# Reading a nanobody interface on holo-[acyl-carrier-protein] synthase

The surface covered by this nanobody is made of helices, their neighboring loops and a short stretch of strand, and it mixes nonpolar and charged side chains. It belongs to holo-[acyl-carrier-protein] synthase from Lactobacillales. All structures and binding changes described here are computed, not measured.

Target sequence: MILGHGVDVQSITAVAKVVERQARFPATILTTAEMALYDRKRGKHQNEFLTGRFSAKEAFSKAIGTGMSQGLGWHDLEIVTGESGEPVFVKYPNQEEIRVHVSISHSADTVFTSVILEREDER

Starting nanobody: QVQLVESGGGSVQAGGSLRLSCAASGNTSYILAMGWFRQGPGKEREGVASIRWVNGRTYYTDSVKGRFTISQDNAKNTIYLQMNSLKPEDTAMYFCAGADDLSLNPLSPSKYEYWGRGTQVTVSS

The two are predicted to dock like this:
């Protein structure tokens, strides 16, 4: 059963300008583990990575809803890179009850993200 | 080093409208979000509406959805709160706030570091 769906669209240039003004902005959004991945990227790939994670966490917030997002922080959500390069949420609320699916795509200056929350089956 | 100045408060009959303005000055280039908070008699300060400057996304507490609209003018570093269909329970001191950090919950006051002195809104029945 699908519990929620959130999408987000974000400009890479807009996020890059925020980083230029506030060097601490990546650490505001990214967990320590995500920051390690971010630091290994260079140039435009850093901006694409950060924009993707920011947008995915925004999409997660939309999917779970305002009542459930109270008290939820950026660092309560964590996304790693899977074996095939796909993004995978590994830290989020209610993991016993919810499975999270995420897709991140980009073209030119735009990042598009989709997050689906599904009820976790008993197994 | 950021100063926030509210204006537009006052007294109005129930069902009426008011428009609040908040001008930001000083070192405003680091602001990531601005918002309106209110504190009624004997109550804690609560988030009313906020806007994120990076993407223009707006957020509202449930009790004001459909009645209040937050907007911004980036060229003037100013936000507005249009308050329609006002009710006596909207009576409060309204504060403008700015943040150079983002919370995932945009109506939480904890990440807002800059605060105006407030403007009183009084709605009589």
């Amino acid at each position: 059963m699908i519990l929620g769906h959130g999408v987000d669209v974000q400009s890479i240039t807009a996020v890059a300008k925020v980083v230029e003004r506030q060097a601490r902005f990546p650490a505001t959004i990214l967990t320590t583990a995500e920051m390690a991945l971010y630091d290994r990227k260079r140039g435009k790939h850093q901006n694409e990575f950060l924009t993707g994670r920011f947008s995915a966490k925004e999409a997660f917030s939309k999917a779970i809803g305002t009542g459930m997002s109270q008290g939820l922080g950026w660092h309560d959500l964590e996304i790693v890179t899977g074996e095939s390069g796909e993004p995978v949420f590994v830290k989020y609320p209610n993991q016993e009850e919810i499975r999270v699916h995420v897709s991140i795509s980009h073209s030119a200056d735009t990042v598009f993200t989709s997050v689906i929350l599904e009820r976790e089956d008993e197994r | 080093q950021v100063q926030l100045v509210e204006s537009g408060g006052g007294s109005v009959q129930a069902g009426g409208s008011l428009r609040l303005s908040c001008a930001a000055s000083g070192n405003t280039s680091y602001i990531l979000a601005m918002g309106w908070f209110r504190q009624g008699p004997g109550k804690e300060r609560e988030g009313v509406a906020s806007i994120r400057w990076v993407n223009g996304r707006t957020y509202y507490t449930d009790s004001v959805k459909g009645r209040f609209t937050i907007s911004q003018d980036n060229a003037k570093n100013t936000i507005y709160l249009q308050m329609n269909s006002l009710k006596p329970e909207d009576t409060a001191m309204y504060f403008c706030a700015g943040a150079d950090d983002l919370s995932l919950n945009p109506l939480s006051p904890s990440k807002y570091e800059y605060w105006g002195r407030g403007t009183q809104v009084t709605v009589s029945s």

Residues are numbered sequentially along each chain, not by an antibody scheme. Every replacement is in the nanobody, and each mutant is compared with the parent, the best design up to that point.

## 1. V54F

Val54 in CDR2 rests against target Val18 and Phe54. What does an aromatic ring do here?

Result: The mutant is a better predicted binder and becomes the parent. The ring keeps both contacts and adds target Ala14, although the nanobody's Arg57 loses its salt bridge to target Glu58. Fuller coverage of this nonpolar patch probably explains the gain.

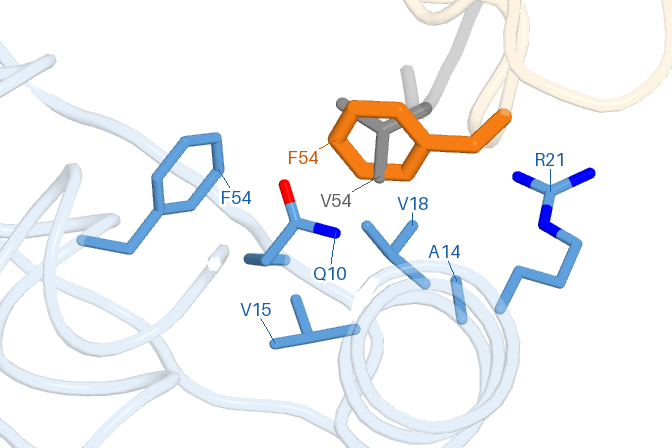
V54F beside target Ala14, Val18 and Phe54, with the old side chain gray, the new one orange and target residues blue. These views use one predicted model apiece and draw its polar contacts as dashes; the text counts only contacts that most of the models share.

## 2. L104M

Leu104 in CDR3 nestles among target Lys57, Ser61, Leu72, Gly73, Trp74 and Leu77. How does unbranched methionine compare?

Result: Computed binding is about the same, so leucine stays. Methionine retains all these partners except Ser61, suggesting that a flexible nonpolar chain of similar volume can fill the same space.

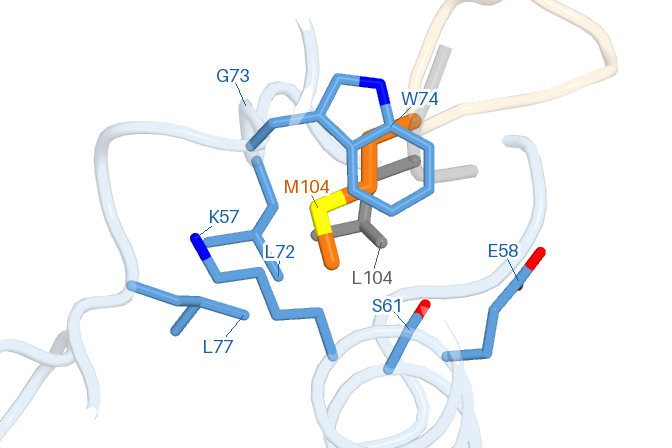
L104M among target Lys57, Ser61, Leu72, Trp74 and Leu77.

## 3. S29L

Ser29 in CDR1 only grazes target Arg21. What follows from a larger, nonpolar side chain?

Result: The calculation shows no clear preference, and serine is kept. Leucine does lie against target Arg21, but contact with a flexible, charged side chain may be worth little.

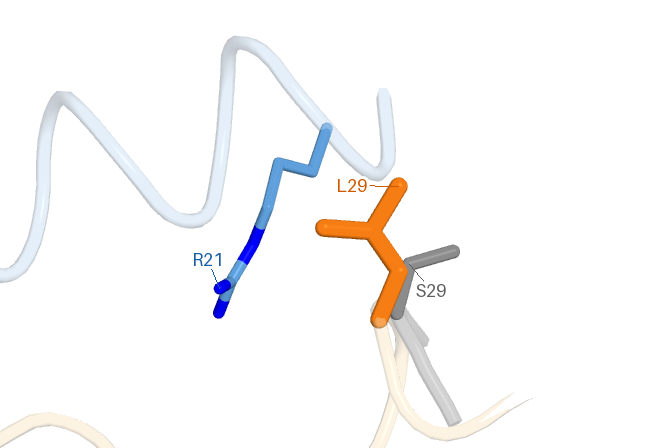
S29L next to target Arg21.

## 4. L104P

Leu104 sits in the pocket lined by target Leu72, Trp74 and Leu77. What happens with proline?

Result: The mutant is strongly disfavored by the calculation and is dropped. No reliable bound arrangement emerges, so its contacts are unknown. Proline has less reach and constrains the backbone, and either could keep the loop from seating.

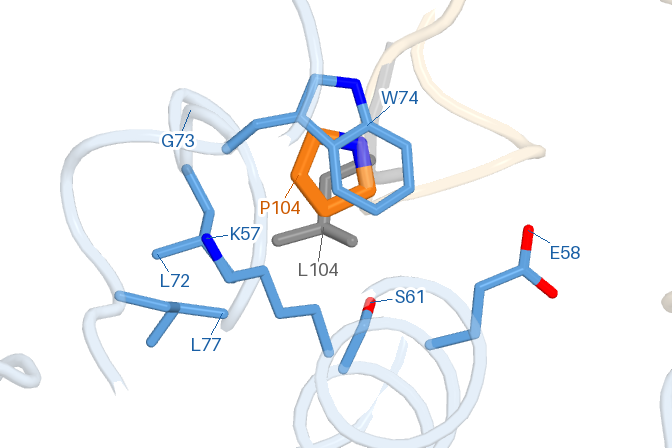
L104P with target Lys57, Ser61, Leu72, Trp74 and Leu77.

## 5. L104V

Leu104 reaches target Lys57 and Leu77 as well as Trp74. How does valine, one carbon shorter, fare?

Result: Computed binding goes down sharply, and leucine remains. The complex cannot be modelled with confidence. Since methionine is tolerated while valine and proline are not, the pocket seems to need length as well as nonpolar character.

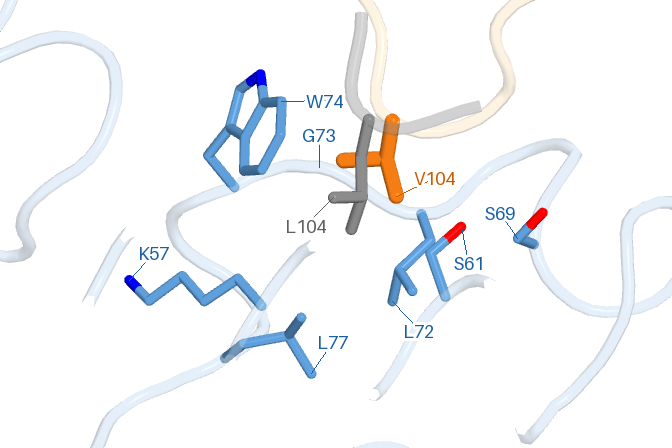
L104V with target Lys57, Ser61, Leu72, Trp74 and Leu77.

## 6. R52D

Arg52 in CDR2 forms a salt bridge with target Glu58. What does reversing its charge do?

Result: This is a far poorer predicted binder, and the parent stands. Its placement on the target is uncertain. Aspartate would remove the salt bridge and bring a negative charge toward target Glu58, a likely source of repulsion.

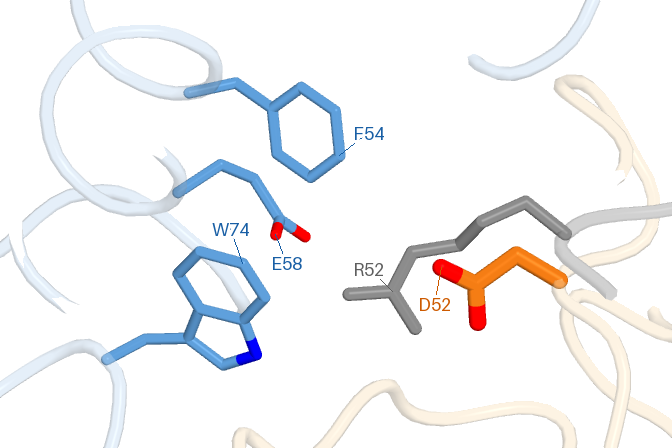
R52D near target Phe54, Glu58 and Trp74.

## 7. N55I

Asn55 in CDR2 hydrogen-bonds to target Gln10. What comes of exchanging its amide for a hydrocarbon?

Result: Predicted binding hardly moves, so asparagine stays. Ile55 settles on target Val18 and Phe54, while the nanobody's Phe54 leaves both for target Arg21. The nanobody's Leu32 also loses target Val18, and its Arg57 picks up the bond to target Gln10. Contacts appear to be redistributed with no net benefit.

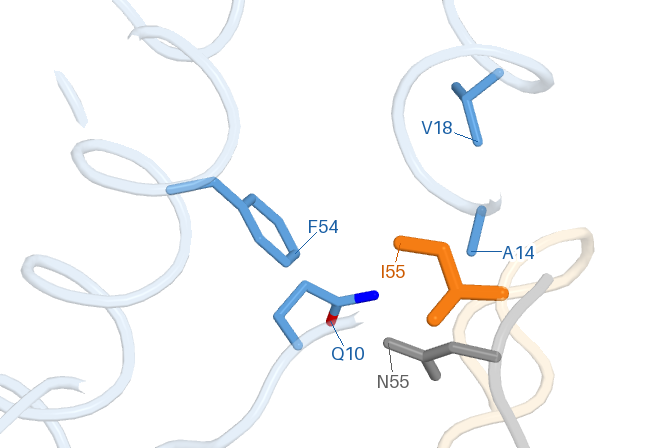
N55I beside target Gln10, Ala14, Val18 and Phe54.

## 8. L32D

Leu32 in CDR1 lies against target Val18, Gln22 and Phe25. How does a small acidic residue behave here?

Result: The modelled interface deteriorates, and the replacement is set aside. Asp32 gains a hydrogen bond to target Gln22 and a salt bridge to target Arg24. However, the nonpolar packing disappears, as do the backbone hydrogen bonds linking nanobody Tyr30 and Asp100 with target Gln22. The new polar contacts apparently cannot repay those losses.

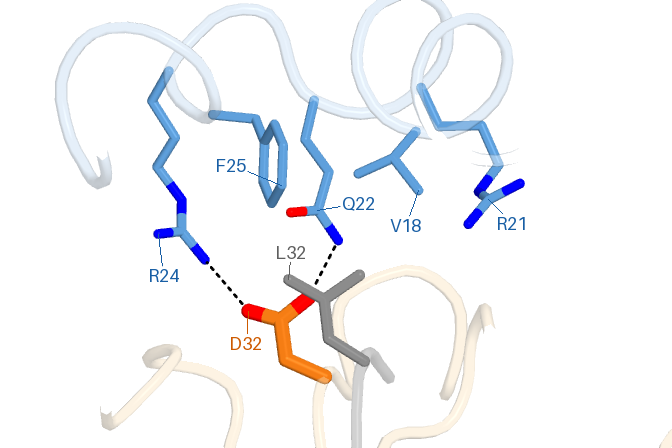
L32D among target Val18, Gln22, Arg24 and Phe25.

## 9. L32F

Two of Leu32's partners, target Val18 and Phe25, are nonpolar. What if an aromatic ring faces them?

Result: The mutant is expected to be a much weaker binder, so leucine is retained. The model finds no dependable way to seat it. The ring may be too broad or rigid for the space that leucine occupies.

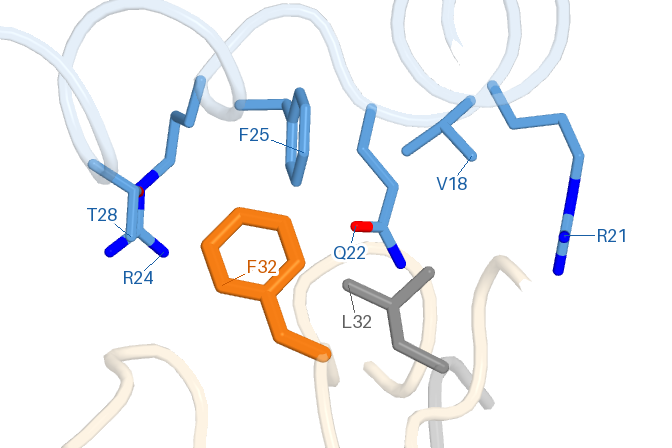
L32F among target Val18, Gln22, Arg24 and Phe25.

## 10. S103R

Ser103 in CDR3 makes only glancing contact with target Trp74. What is the effect of a long, positive side chain?

Result: The calculation disfavors it, and serine stays. With no trustworthy bound structure, the cause is unclear. Extra bulk might disturb the flanking nanobody residues Leu102 and Leu104, which both rest on the target.

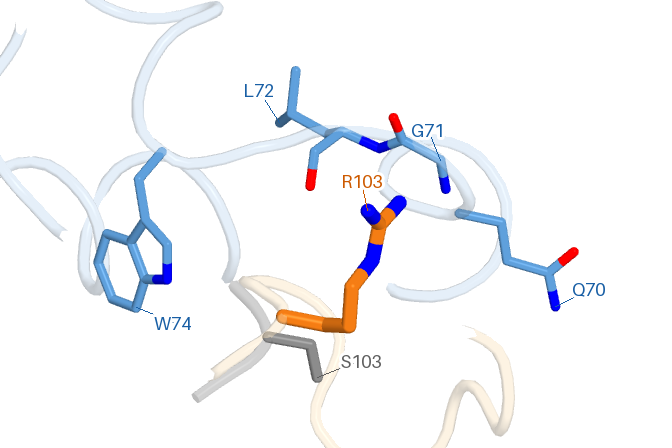
S103R near target Gln70, Leu72 and Trp74.

## 11. F54P

The nanobody's Phe54 covers target Ala14, Val18 and Phe54. How does proline's smaller ring compare?

Result: Computed binding goes down, and phenylalanine is kept. Proline touches the same residues plus target Val15, so the contacts alone do not explain the decline. It may cover the patch less fully or strain the CDR2 backbone.

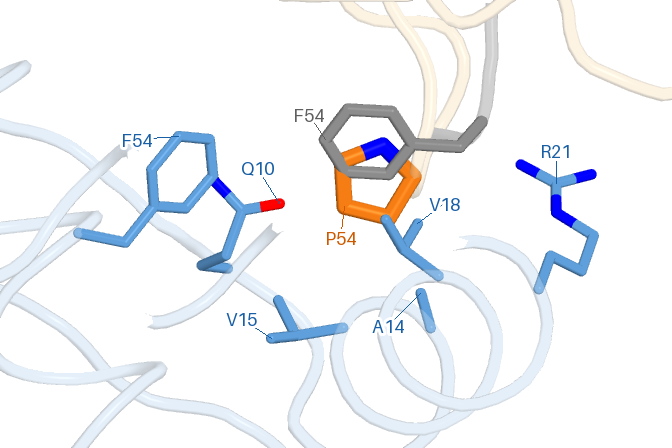
F54P beside target Ala14, Val15, Val18 and Phe54.

## 12. D101E

Asp101 in CDR3 just brushes target Thr28. What changes when the same charge sits one carbon farther out?

Result: The modelled interface improves greatly, and this mutant, V54F/D101E, becomes the parent. Glu101 forms a salt bridge with target Arg24 and rests against target Thr28. The added length probably lets the carboxylate reach a partner that aspartate misses at this position.

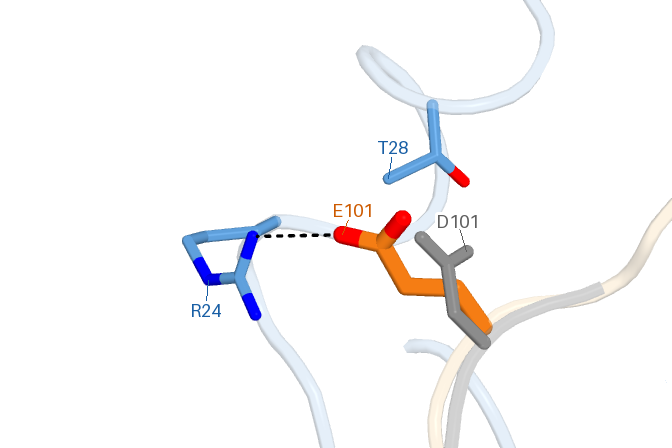
D101E with target Arg24 and Thr28.

## 13. K111D

Lys111 in CDR3 has no lasting contact with the target. What does a charge reversal do there?

Result: The mutant is a far poorer predicted binder and is not kept. Asp111 makes no lasting contact either, but other nanobody residues change partners: Arg57 loses a salt bridge to target Asp8, Glu101 leaves target Thr28, and Leu102 stops packing against target Trp74. Leu104 gains a backbone hydrogen bond to target Ser61. The effect seems indirect, perhaps through the shape of CDR3.

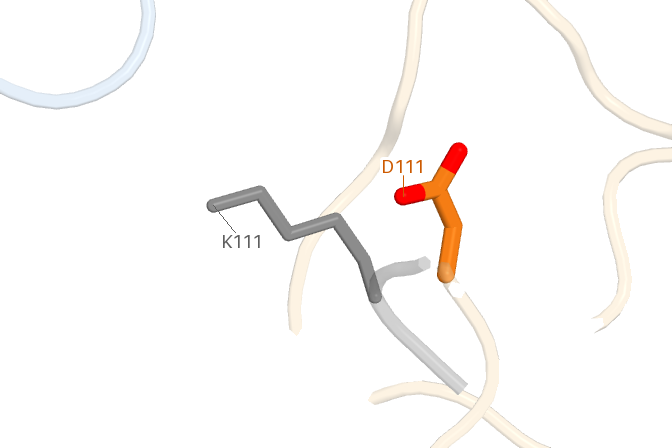
K111D, with no target residue close enough to be drawn.

## 14. D100L

Asp100 in CDR3 has a backbone hydrogen bond with target Gln22. What happens when its side chain becomes nonpolar?

Result: Weaker binding is expected, so aspartate remains. Leu100 scarcely meets target Gln22, and the neighboring Glu101 loses its packing on target Thr28. Aspartate may help hold this stretch of the loop in position.

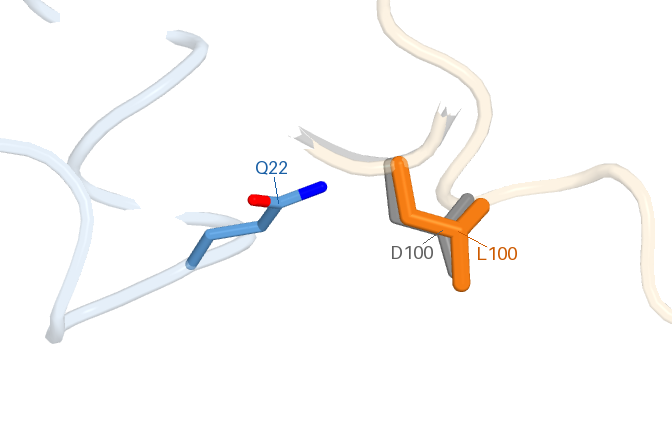
D100L next to target Gln22.

## 15. R52L

Arg52 still pairs with target Glu58 in the current parent. How does an uncharged leucine fare?

Result: The replacement is disfavored by the calculation, and arginine stays. Leu52 makes only faint contact with target Glu58. The nanobody's Arg57 takes over the salt bridge, which may soften the loss. Together with R52D, this suggests that a positive charge belongs at position 52.

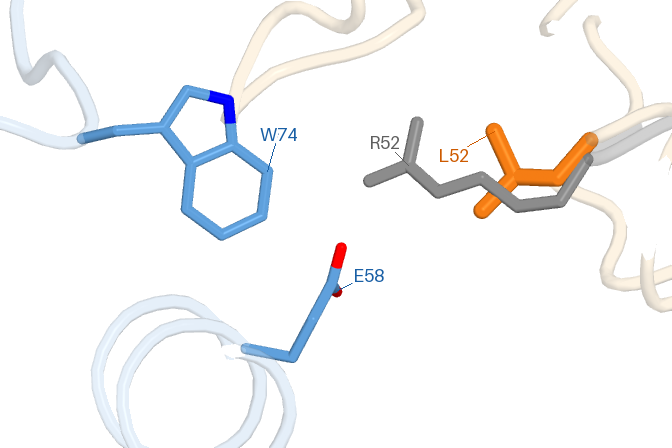
R52L near target Glu58 and Trp74.

## 16. S103H

Ser103 sits at the edge of target Trp74. What does histidine's ring do in its place?

Result: Computed binding drops steeply, and the parent is unchanged. His103 only skims target Leu72 and Trp74, which does not explain so large an effect. As arginine is also disfavored, the loop may need a small residue here.

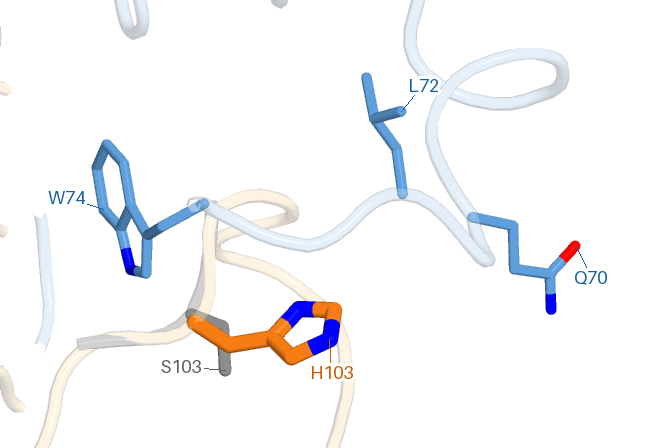
S103H near target Gln70, Leu72 and Trp74.

## 17. L32W

Leu32 remains against target Val18, Gln22 and Phe25. What follows from putting tryptophan there?

Result: The modelled interface deteriorates badly, so leucine is kept. Trp32 touches the same residues, but nanobody Tyr30 and Asp100 lose their backbone hydrogen bonds with target Gln22, and Glu101 loses its salt bridge to target Arg24. Bulk probably displaces these neighbors, consistent with the outcome for phenylalanine.

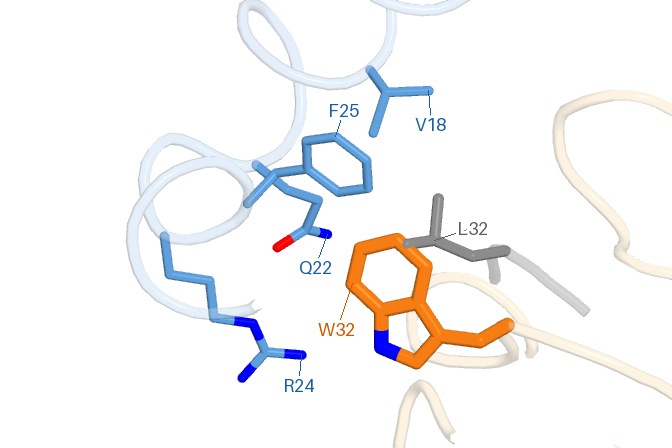
L32W among target Val18, Gln22, Arg24 and Phe25.

## 18. R57L

Arg57 in CDR2 now forms a salt bridge with target Asp8 and a hydrogen bond to the backbone of target Val9, but lies near the like charge of target Lys62. What is the net effect of leucine?

Result: The mutant is expected to bind much more weakly and is discarded. Leu57 merely grazes target Asp8, Val9 and Gln10. Nanobody Glu101 loses both target Arg24 and Thr28, while Leu104 gains a backbone hydrogen bond to target Ser61. Arginine's anchoring seems to outweigh any repulsion from target Lys62.

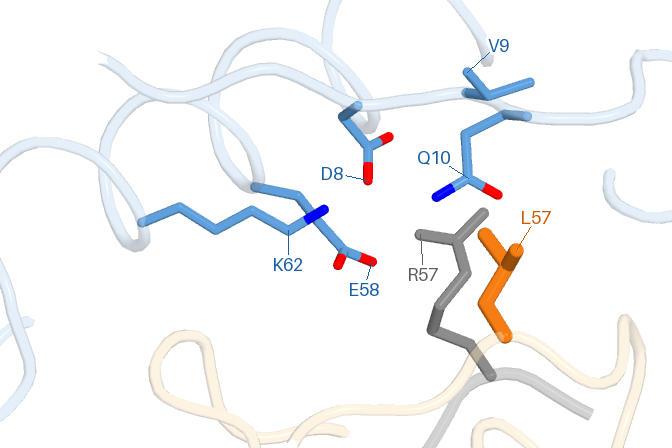
R57L with target Asp8, Val9, Gln10 and Lys62.

## The best design

The best design is V54F/D101E. It is a far better predicted binder than the starting nanobody, and its interface is modelled with confidence.

Final sequence: QVQLVESGGGSVQAGGSLRLSCAASGNTSYILAMGWFRQGPGKEREGVASIRWFNGRTYYTDSVKGRFTISQDNAKNTIYLQMNSLKPEDTAMYFCAGADELSLNPLSPSKYEYWGRGTQVTVSS

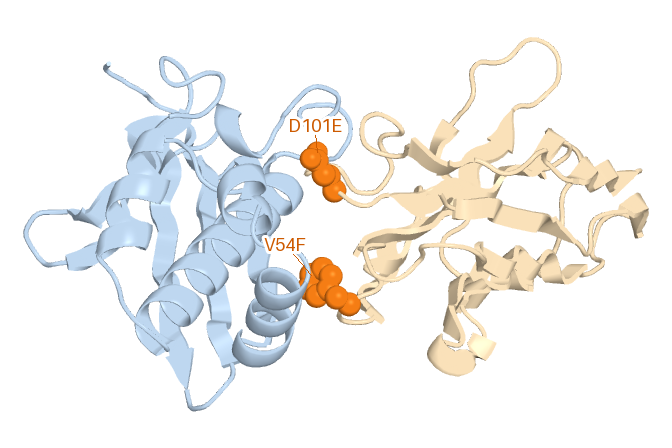
The whole final complex, with the target pale blue, the nanobody pale orange and the V54F/D101E side chains as orange spheres.

## What this target wants from a binder

The predictions favor nonpolar side chains matched to each site. Phenylalanine at nanobody position 54 covers target Ala14, Val18 and Phe54. Leucine at 32 fits against target Val18 and Phe25, and leucine or methionine at 104 fills the pocket by target Leu72 and Trp74. Nanobody Leu102 also lies on target Phe25, Phe54 and Trp74, though it is untested.

Around these, the predictions favor charges that reach their partners: arginine at 52 for target Glu58, arginine at 57 for target Asp8, and glutamate at 101 for target Arg24. They also favor keeping nanobody Asp100, Ser103 and Lys111, possibly to support CDR3. Nonpolar replacements at 29 and 55 bring no clear computed gain.

The calculation argues against aromatic or acidic residues at nanobody position 32, proline at 54, valine or proline at 104, bulky residues at 103, and the loss of positive charge at 52, 57 or 111.